# Designing a minibinder for trafficking protein particle complex subunit 2-like protein

The target is trafficking protein particle complex subunit 2-like protein from Parabasalia. Its site consists of a helix that runs from lysine-rich to hydrophobic, the loop that follows, and the tip of a nearby strand.

Target sequence: MFAVIGSNNLLFSLEMPSIDPSAADKMYQYQFMLYSSLDALDFSDPTAFHECIDTVDSNNISAYVTAGKTVFLLVHPRKKSDSIKKFFKHVHKAYTELLMNPFYQVGSIIENEKFKNTVLECSNLITG

Starting binder sequence: NKEQKNAFIHFILIFETLREFLIELKEDGGDEKEFEKLFEAFMKLIEEFFELAEKNGGDMEKVMNDPHFMKRMRRLFEELFEAEEEAEKKQ

Backbone model:
């Protein structure tokens, strides 16, 4: 499962069965765990990439903190750190492209279909 | 107003991302001449942002809807991302 968390709300969530085929059965468990894992982040820490901020069963929760404190979260079955970091960099690129759209309100729910499709394509960086 | 604050926040986030990609390019051992070129282009883009904002009386929505400036920003963003990714692959 991949999620984008704004300052007070979930902006985007997507099940990623290519990374974790059982993710659909655990969607509400993962959403709860993602919100709980945010407490592990220290926003005074300038580090963007966090390989593992929490674990759930045999999965890690990885985080990527942008300068604006928008957080990308990924639940994955302990995939390689370099692959996870590369995934976050490409998703960060896609998010920044969304920001270049003057009709998108920062902090609102992301309904952009191009962004969703890009996230799904980026999952190949993890599985491949 | 809210629309001006939103546009300004968009630019701050975009410029911070460009800066982060410049830092990553340097850390990944990217070509020094290419880094210097892209860094200079980034500094010029910021300079143009402030010039365009001043010409529009601080109206950030007009800056965000300026097709020439936005096209240059997108082009720099794409060039920088590609350069960083190429440097990472050589590692």
């Amino acid at each position: 499962m991949f999620a984008v968390i704004g300052s007070n709300n979930l902006l985007f969530s997507l099940e990623m069965p290519s990374i974790d085929p059982s993710a659909a059965d655990k969607m509400y468990q993962y959403q709860f765990m993602l919100y709980s894992s945010l407490d592990a982040l220290d926003f005074s820490d300038p580090t963007a990439f966090h390989e593992c901020i929490d674990t759930v069963d045999s999965n890690n929760i990885s985080a990527y903190v942008t300068a604006g404190k928008t957080v990308f979260l990924l639940v994955h079955p302990r995939k390689k750190s370099d692959s996870i970091k590369k995934f976050f960099k490409h998703v960060h690129k896609a998010y920044t492209e969304l920001l270049m759209n003057p009709f998108y309100q920062v902090g609102s729910i992301i309904e952009n279909e191009k962004f969703k499709n890009t996230v799904l394509e980026c999952s190949n960086l993890i599985t491949g | 107003n809210k629309e001006q604050k939103n546009a300004f926040i968009h630019f701050i986030l975009i410029f911070e991302t460009l800066r982060e990609f410049l830092i990553e390019l340097k850390e990944d051992g990217g070509d020094e001449k290419e880094f210097e070129k892209l860094f200079e282009a980034f500094m010029k883009l910021i300079e143009e942002f402030f010039e365009l904002a001043e010409k529009n009386g601080g109206d950030m929505e007009k800056v965000m809807n300026d097709p020439h400036f936005m096209k240059r920003m997108r082009r720099l963003f794409e060039e920088l991302f590609e350069a960083e990714e190429e440097a990472e692959k050589k590692q």

The binder meets this site with its helices 1 and 4. Each variant is built on and compared with the template, the best design so far. All structures and binding effects here are computed, not measured.

## The binder's two contact helices

Problem: What does E24P, in helix 1, do to the modelled interaction?

Solution: It gets weaker. Binder Glu24 forms a salt bridge with target Lys89, whereas the variant cannot be placed reliably. Proline removes the charge and tends to distort helices, which may be the greater cost.

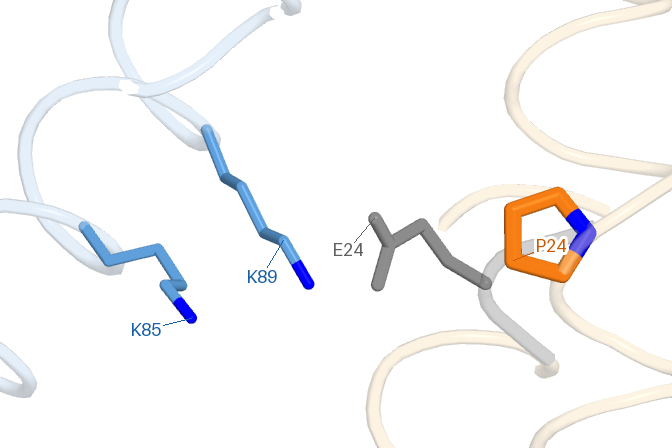
E24P beside target Lys85 and Lys89, with the old side chain gray, the new one orange and target residues blue. Throughout, dashed lines are the polar contacts of just the one model drawn; the text goes by what most predictions agree on, which may be fewer bonds.

Problem: How does L13E, in the same helix, compare with the template?

Solution: Computed binding stays about level, and the mutation is not kept. Binder Leu13 rests against target Leu99 and Val106. The variant's pose is uncertain, so contacts cannot explain why a charge makes so little difference.

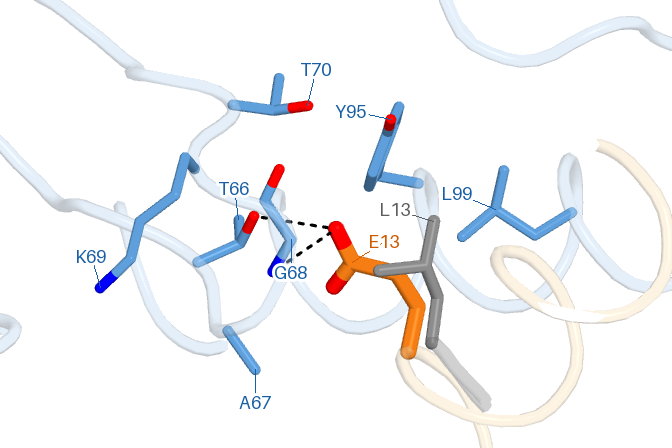
L13E with target residues including Ala67, Tyr95 and Leu99.

Problem: M73F puts an aromatic ring in helix 4. What follows?

Solution: The variant is inferior by the score. Binder Met73 only grazes target Met100, and no dependable pose emerges with phenylalanine. The rigid ring may fit less easily than flexible methionine.

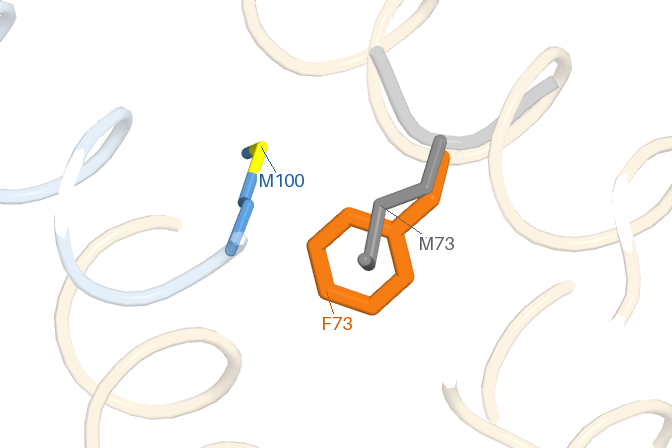
M73F next to target Met100.

Problem: What is the effect of R74G, one position along?

Solution: Computed binding goes down. Binder Arg74 lies against target Met100 and hydrogen-bonds to its backbone. The variant's placement is unclear, but glycine has no side chain to make these contacts and probably loosens the helix too.

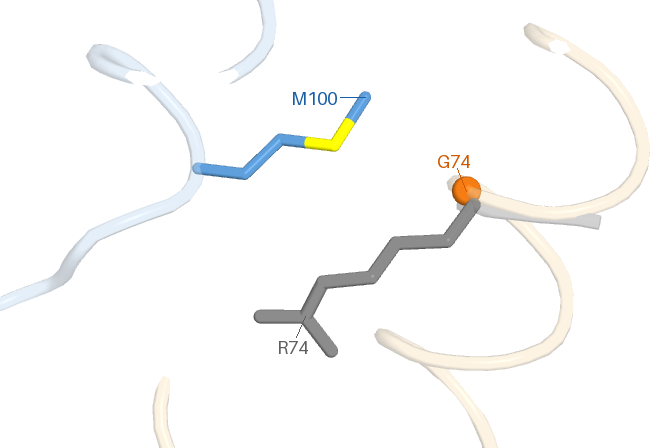
R74G next to target Met100.

Problem: How does the helix 1 mutation F21L fare?

Solution: The modelled interaction gets stronger, and this variant becomes the template. Neither Phe21 nor Leu21 touches the target consistently. Elsewhere, binder His10 gains a hydrogen bond to the target's Val106 backbone and binder Phe81 reaches target Lys89, while binder Thr17 loses its hydrogen bond and packing with target His92. The benefit seems indirect, perhaps a change in how the helices settle.

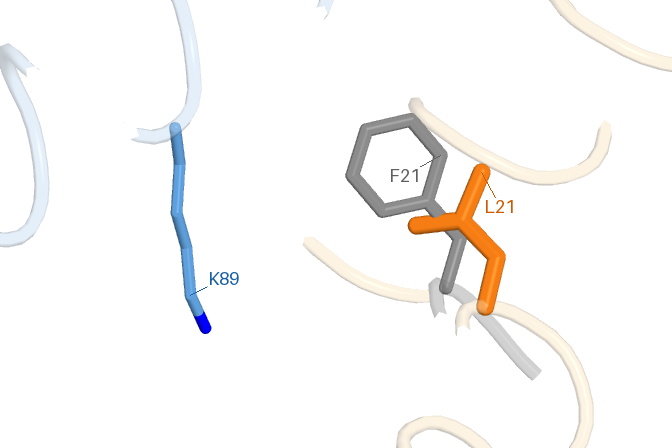
F21L with target Lys89.

Problem: What happens with E84H, near the end of helix 4?

Solution: Computed binding drops sharply. Binder Glu84 forms a salt bridge with target Lys89, and the variant has no trustworthy pose. Histidine, being mostly neutral, probably complements this positive patch poorly.

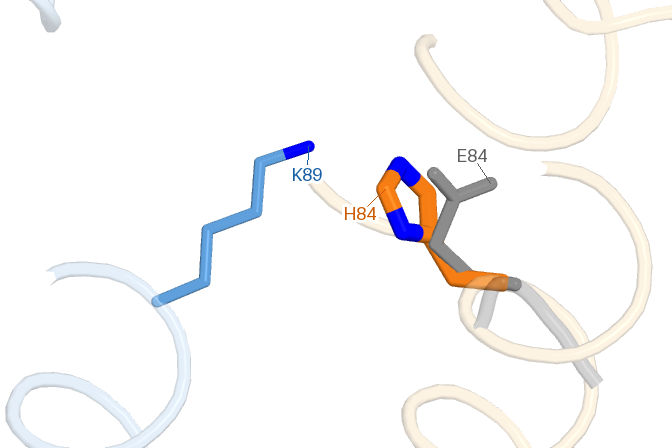
E84H beside target Lys89.

## Helix 1 and the target's loop

Problem: I9N introduces a polar amide. Which way does computed binding move?

Solution: It goes down. Binder Ile9 and its replacement both just brush target Val106, so contacts do not explain the loss. Asparagine's lower hydrophobicity and weaker preference for helices may contribute.

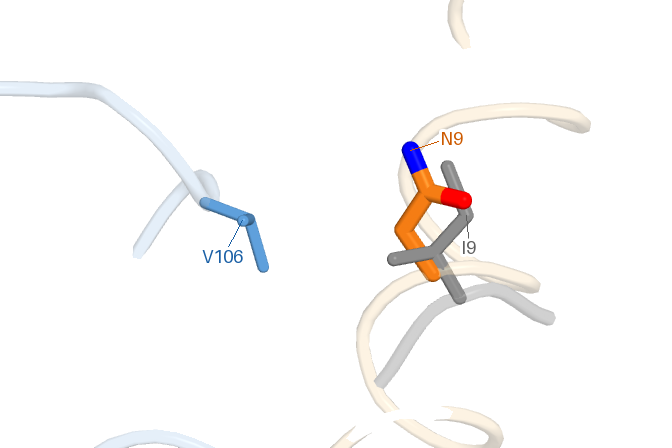
I9N beside target Val106.

Problem: What does L13E do now that the template carries Leu21?

Solution: The modelled interaction gets much weaker. Binder Leu13 contacts target Leu99 and Val106. Glu13 keeps Leu99, loses Val106 and hydrogen-bonds to target Thr66 and the Gly68 backbone. Binder Glu16 and Thr17 also gain contact with target Ala67 and His92, respectively.

These additions apparently cannot repay the cost of placing a charge against a hydrophobic patch. The earlier level result, with its uncertain pose, suggests that the penalty depends on the template.

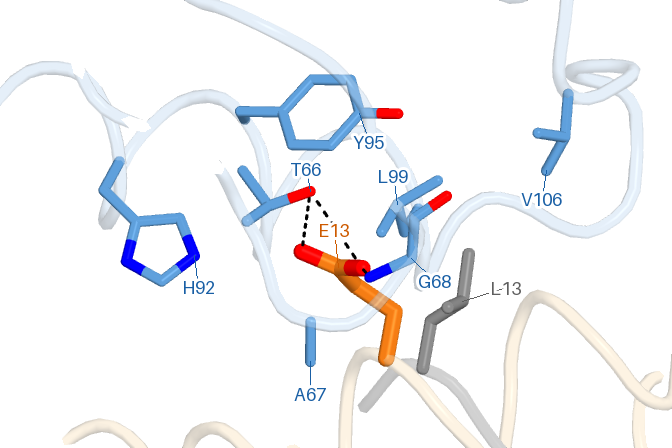
L13E with target residues including Thr66, Gly68, Leu99 and Val106.

Problem: How does H10K, also in helix 1, compare?

Solution: It is superior by the score and joins F21L in the template. Binder His10 hydrogen-bonds to the backbone of target Leu99, Tyr104 and Val106. Lys10 bonds to that of Leu99, Asn101 and Tyr104, and still lies against Leu99 and Val106, though no longer against Tyr104.

Binder Thr17 regains target His92, while binder Leu13 and Met64 lose target Val106 and Pro102, respectively. Lysine's flexible chain and ammonium group plausibly suit the carbonyl oxygens exposed where the target helix ends.

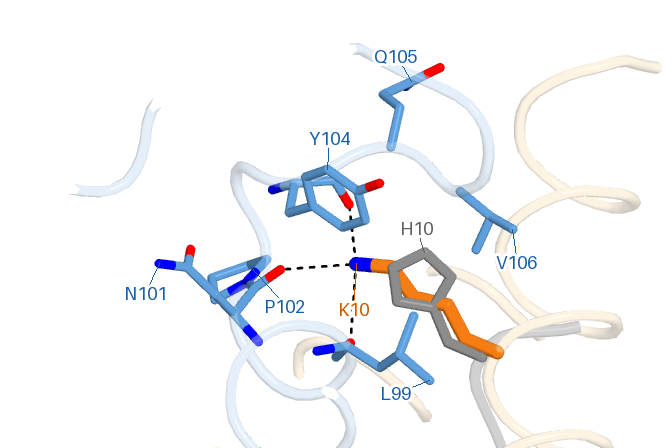
H10K with target residues including Leu99, Asn101, Tyr104 and Val106.

## The target's lysine-rich patch

Problem: F81L trades a helix 4 ring for a smaller side chain. What results?

Solution: Computed binding falls steeply. Binder Phe81 spans target Lys89, His90 and Lys93, while Leu81 reaches only Lys93. Binder Glu85 loses its hydrogen bond to target His90, and binder Glu88 its salt bridge to target Lys89, although binder Thr17 gains a bond to target Thr96. The broad ring likely anchors this end of the helix.

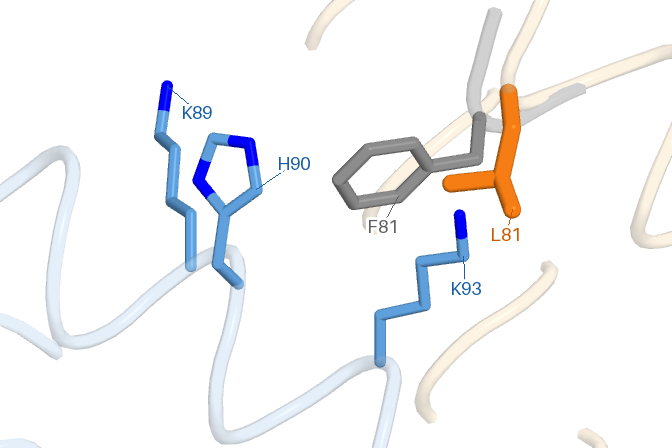
F81L with target Lys89, His90 and Lys93.

Problem: What does E24L do in helix 1?

Solution: The modelled interaction is essentially unchanged, and the template stays. Here binder Glu24 only skims target Lys89, and Leu24 makes no lasting contact. The charge seems dispensable, which points to proline itself as the trouble with E24P.

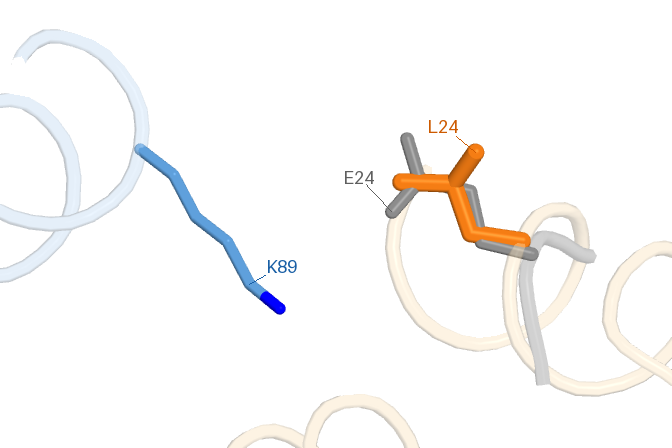
E24L with target Lys89.

Problem: And the same exchange in helix 4, E84L?

Solution: This variant is far inferior by the score. Binder Glu84 has only marginal contact with target Lys89 in this template, and Leu84 has no steady partner. Binder Phe81 loses Lys89, while binder Glu78 gains a salt bridge to target Lys93. These changes hardly explain so large a loss, but together with E84H the result suggests that negative charge matters here.

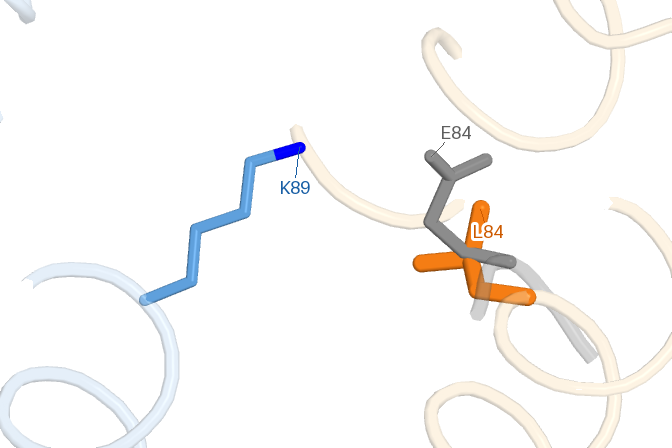
E84L with target Lys89.

Problem: How does the neighbouring mutation E85Y fare?

Solution: Computed binding holds about steady, so Glu85 is retained. Tyrosine swaps the hydrogen bond to target His90 for packing against it, and binder Thr17 loses touch with target His92. One kind of His90 contact may stand in for the other.

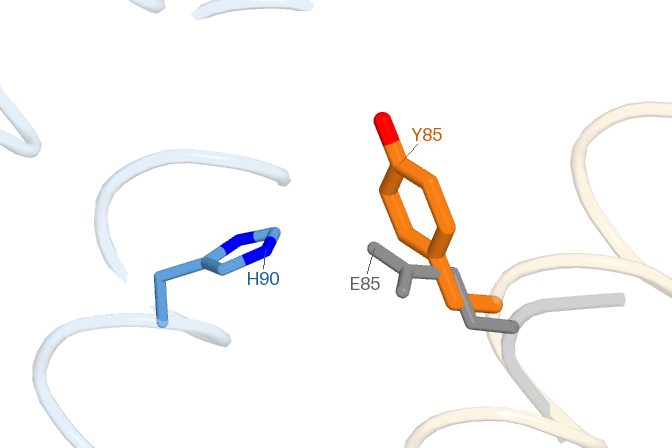
E85Y beside target His90.

## Around target Val106 and Met100

Problem: What does I9N do with Lys10 next door?

Solution: The modelled interaction weakens again. Binder Ile9 now sits against target Val106, which Asn9 scarcely reaches, although binder Leu13 recovers contact with it. Both I9N variants suggest a preference for a hydrophobic, helix-compatible residue.

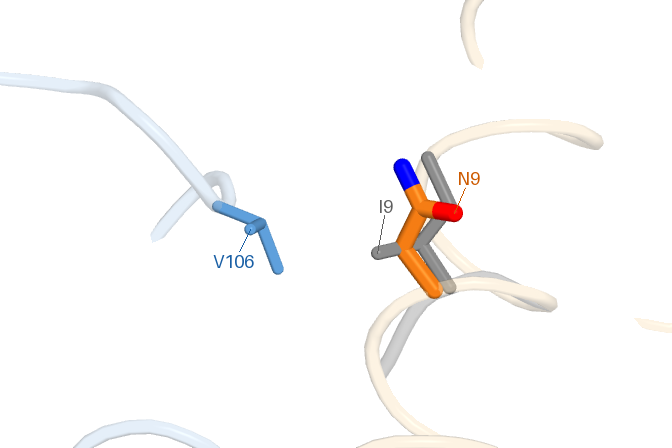
I9N beside target Val106.

Problem: F77H places a smaller, polar ring in helix 4. What is the effect?

Solution: Computed binding goes up, and the mutation enters the template. Binder Phe77 contacts target Lys93, Thr96, Glu97 and Met100. His77 keeps all but Glu97, and binder Glu78 gains a salt bridge to Lys93. Histidine may suit this partly charged surface better while preserving ring packing.

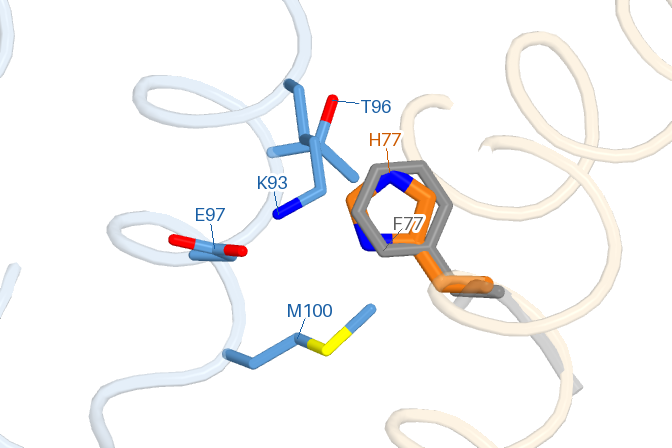
F77H with target Lys93, Thr96, Glu97 and Met100.

Problem: What about H77D at the same position?

Solution: The variant is inferior by the score, so His77 stays. Of histidine's contacts with target Lys93, Thr96 and Met100, aspartate keeps only Met100, and it brings a negative charge close to target Glu97. Lost packing and repulsion probably both contribute.

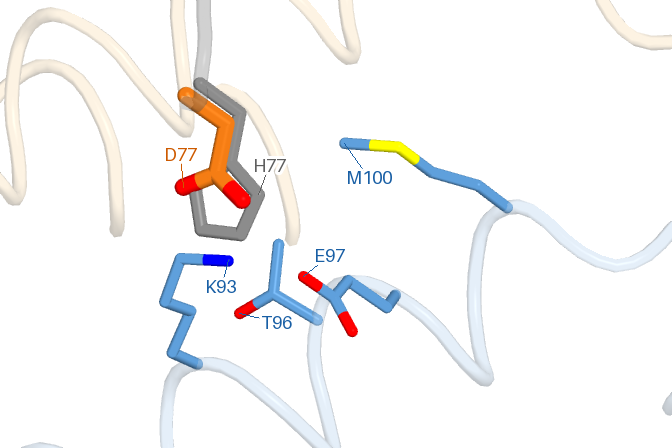
H77D with target Lys93, Thr96, Glu97 and Met100.

## The whole interface

The best design carries H10K+F21L+F77H. Its computed binding is far stronger than the starting design's, and its interface is predicted with confidence.

Final binder sequence: NKEQKNAFIKFILIFETLRELLIELKEDGGDEKEFEKLFEAFMKLIEEFFELAEKNGGDMEKVMNDPHFMKRMRRLHEELFEAEEEAEKKQ

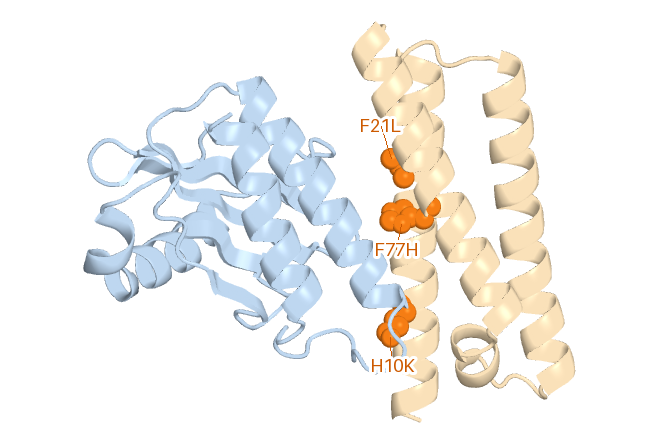
The final complex, with the target pale blue, the binder pale orange and the side chains of H10K+F21L+F77H as orange spheres.

On binder helix 1, the predictions favor Lys10 to bond with the target backbone where helix meets loop, flanked by hydrophobic Ile9 and Leu13 near target Val106 and Leu99. Leucine is preferred to phenylalanine at position 21, apparently indirectly. Binder Asn6, Ile14 and Thr17 also make contacts, but their preferences are untested.

On helix 4, the predictions favor Arg74 at target Met100, a compact polar ring at 77, a broad aromatic ring at 81 and glutamate at 84, near the target's lysines. Binder positions 24 and 85 tolerate leucine and tyrosine, respectively. The models argue against proline at 24, glycine at 74, asparagine at 9, phenylalanine at 73, acidic residues at 13 or 77, shrinking Phe81 and removing the charge of Glu84.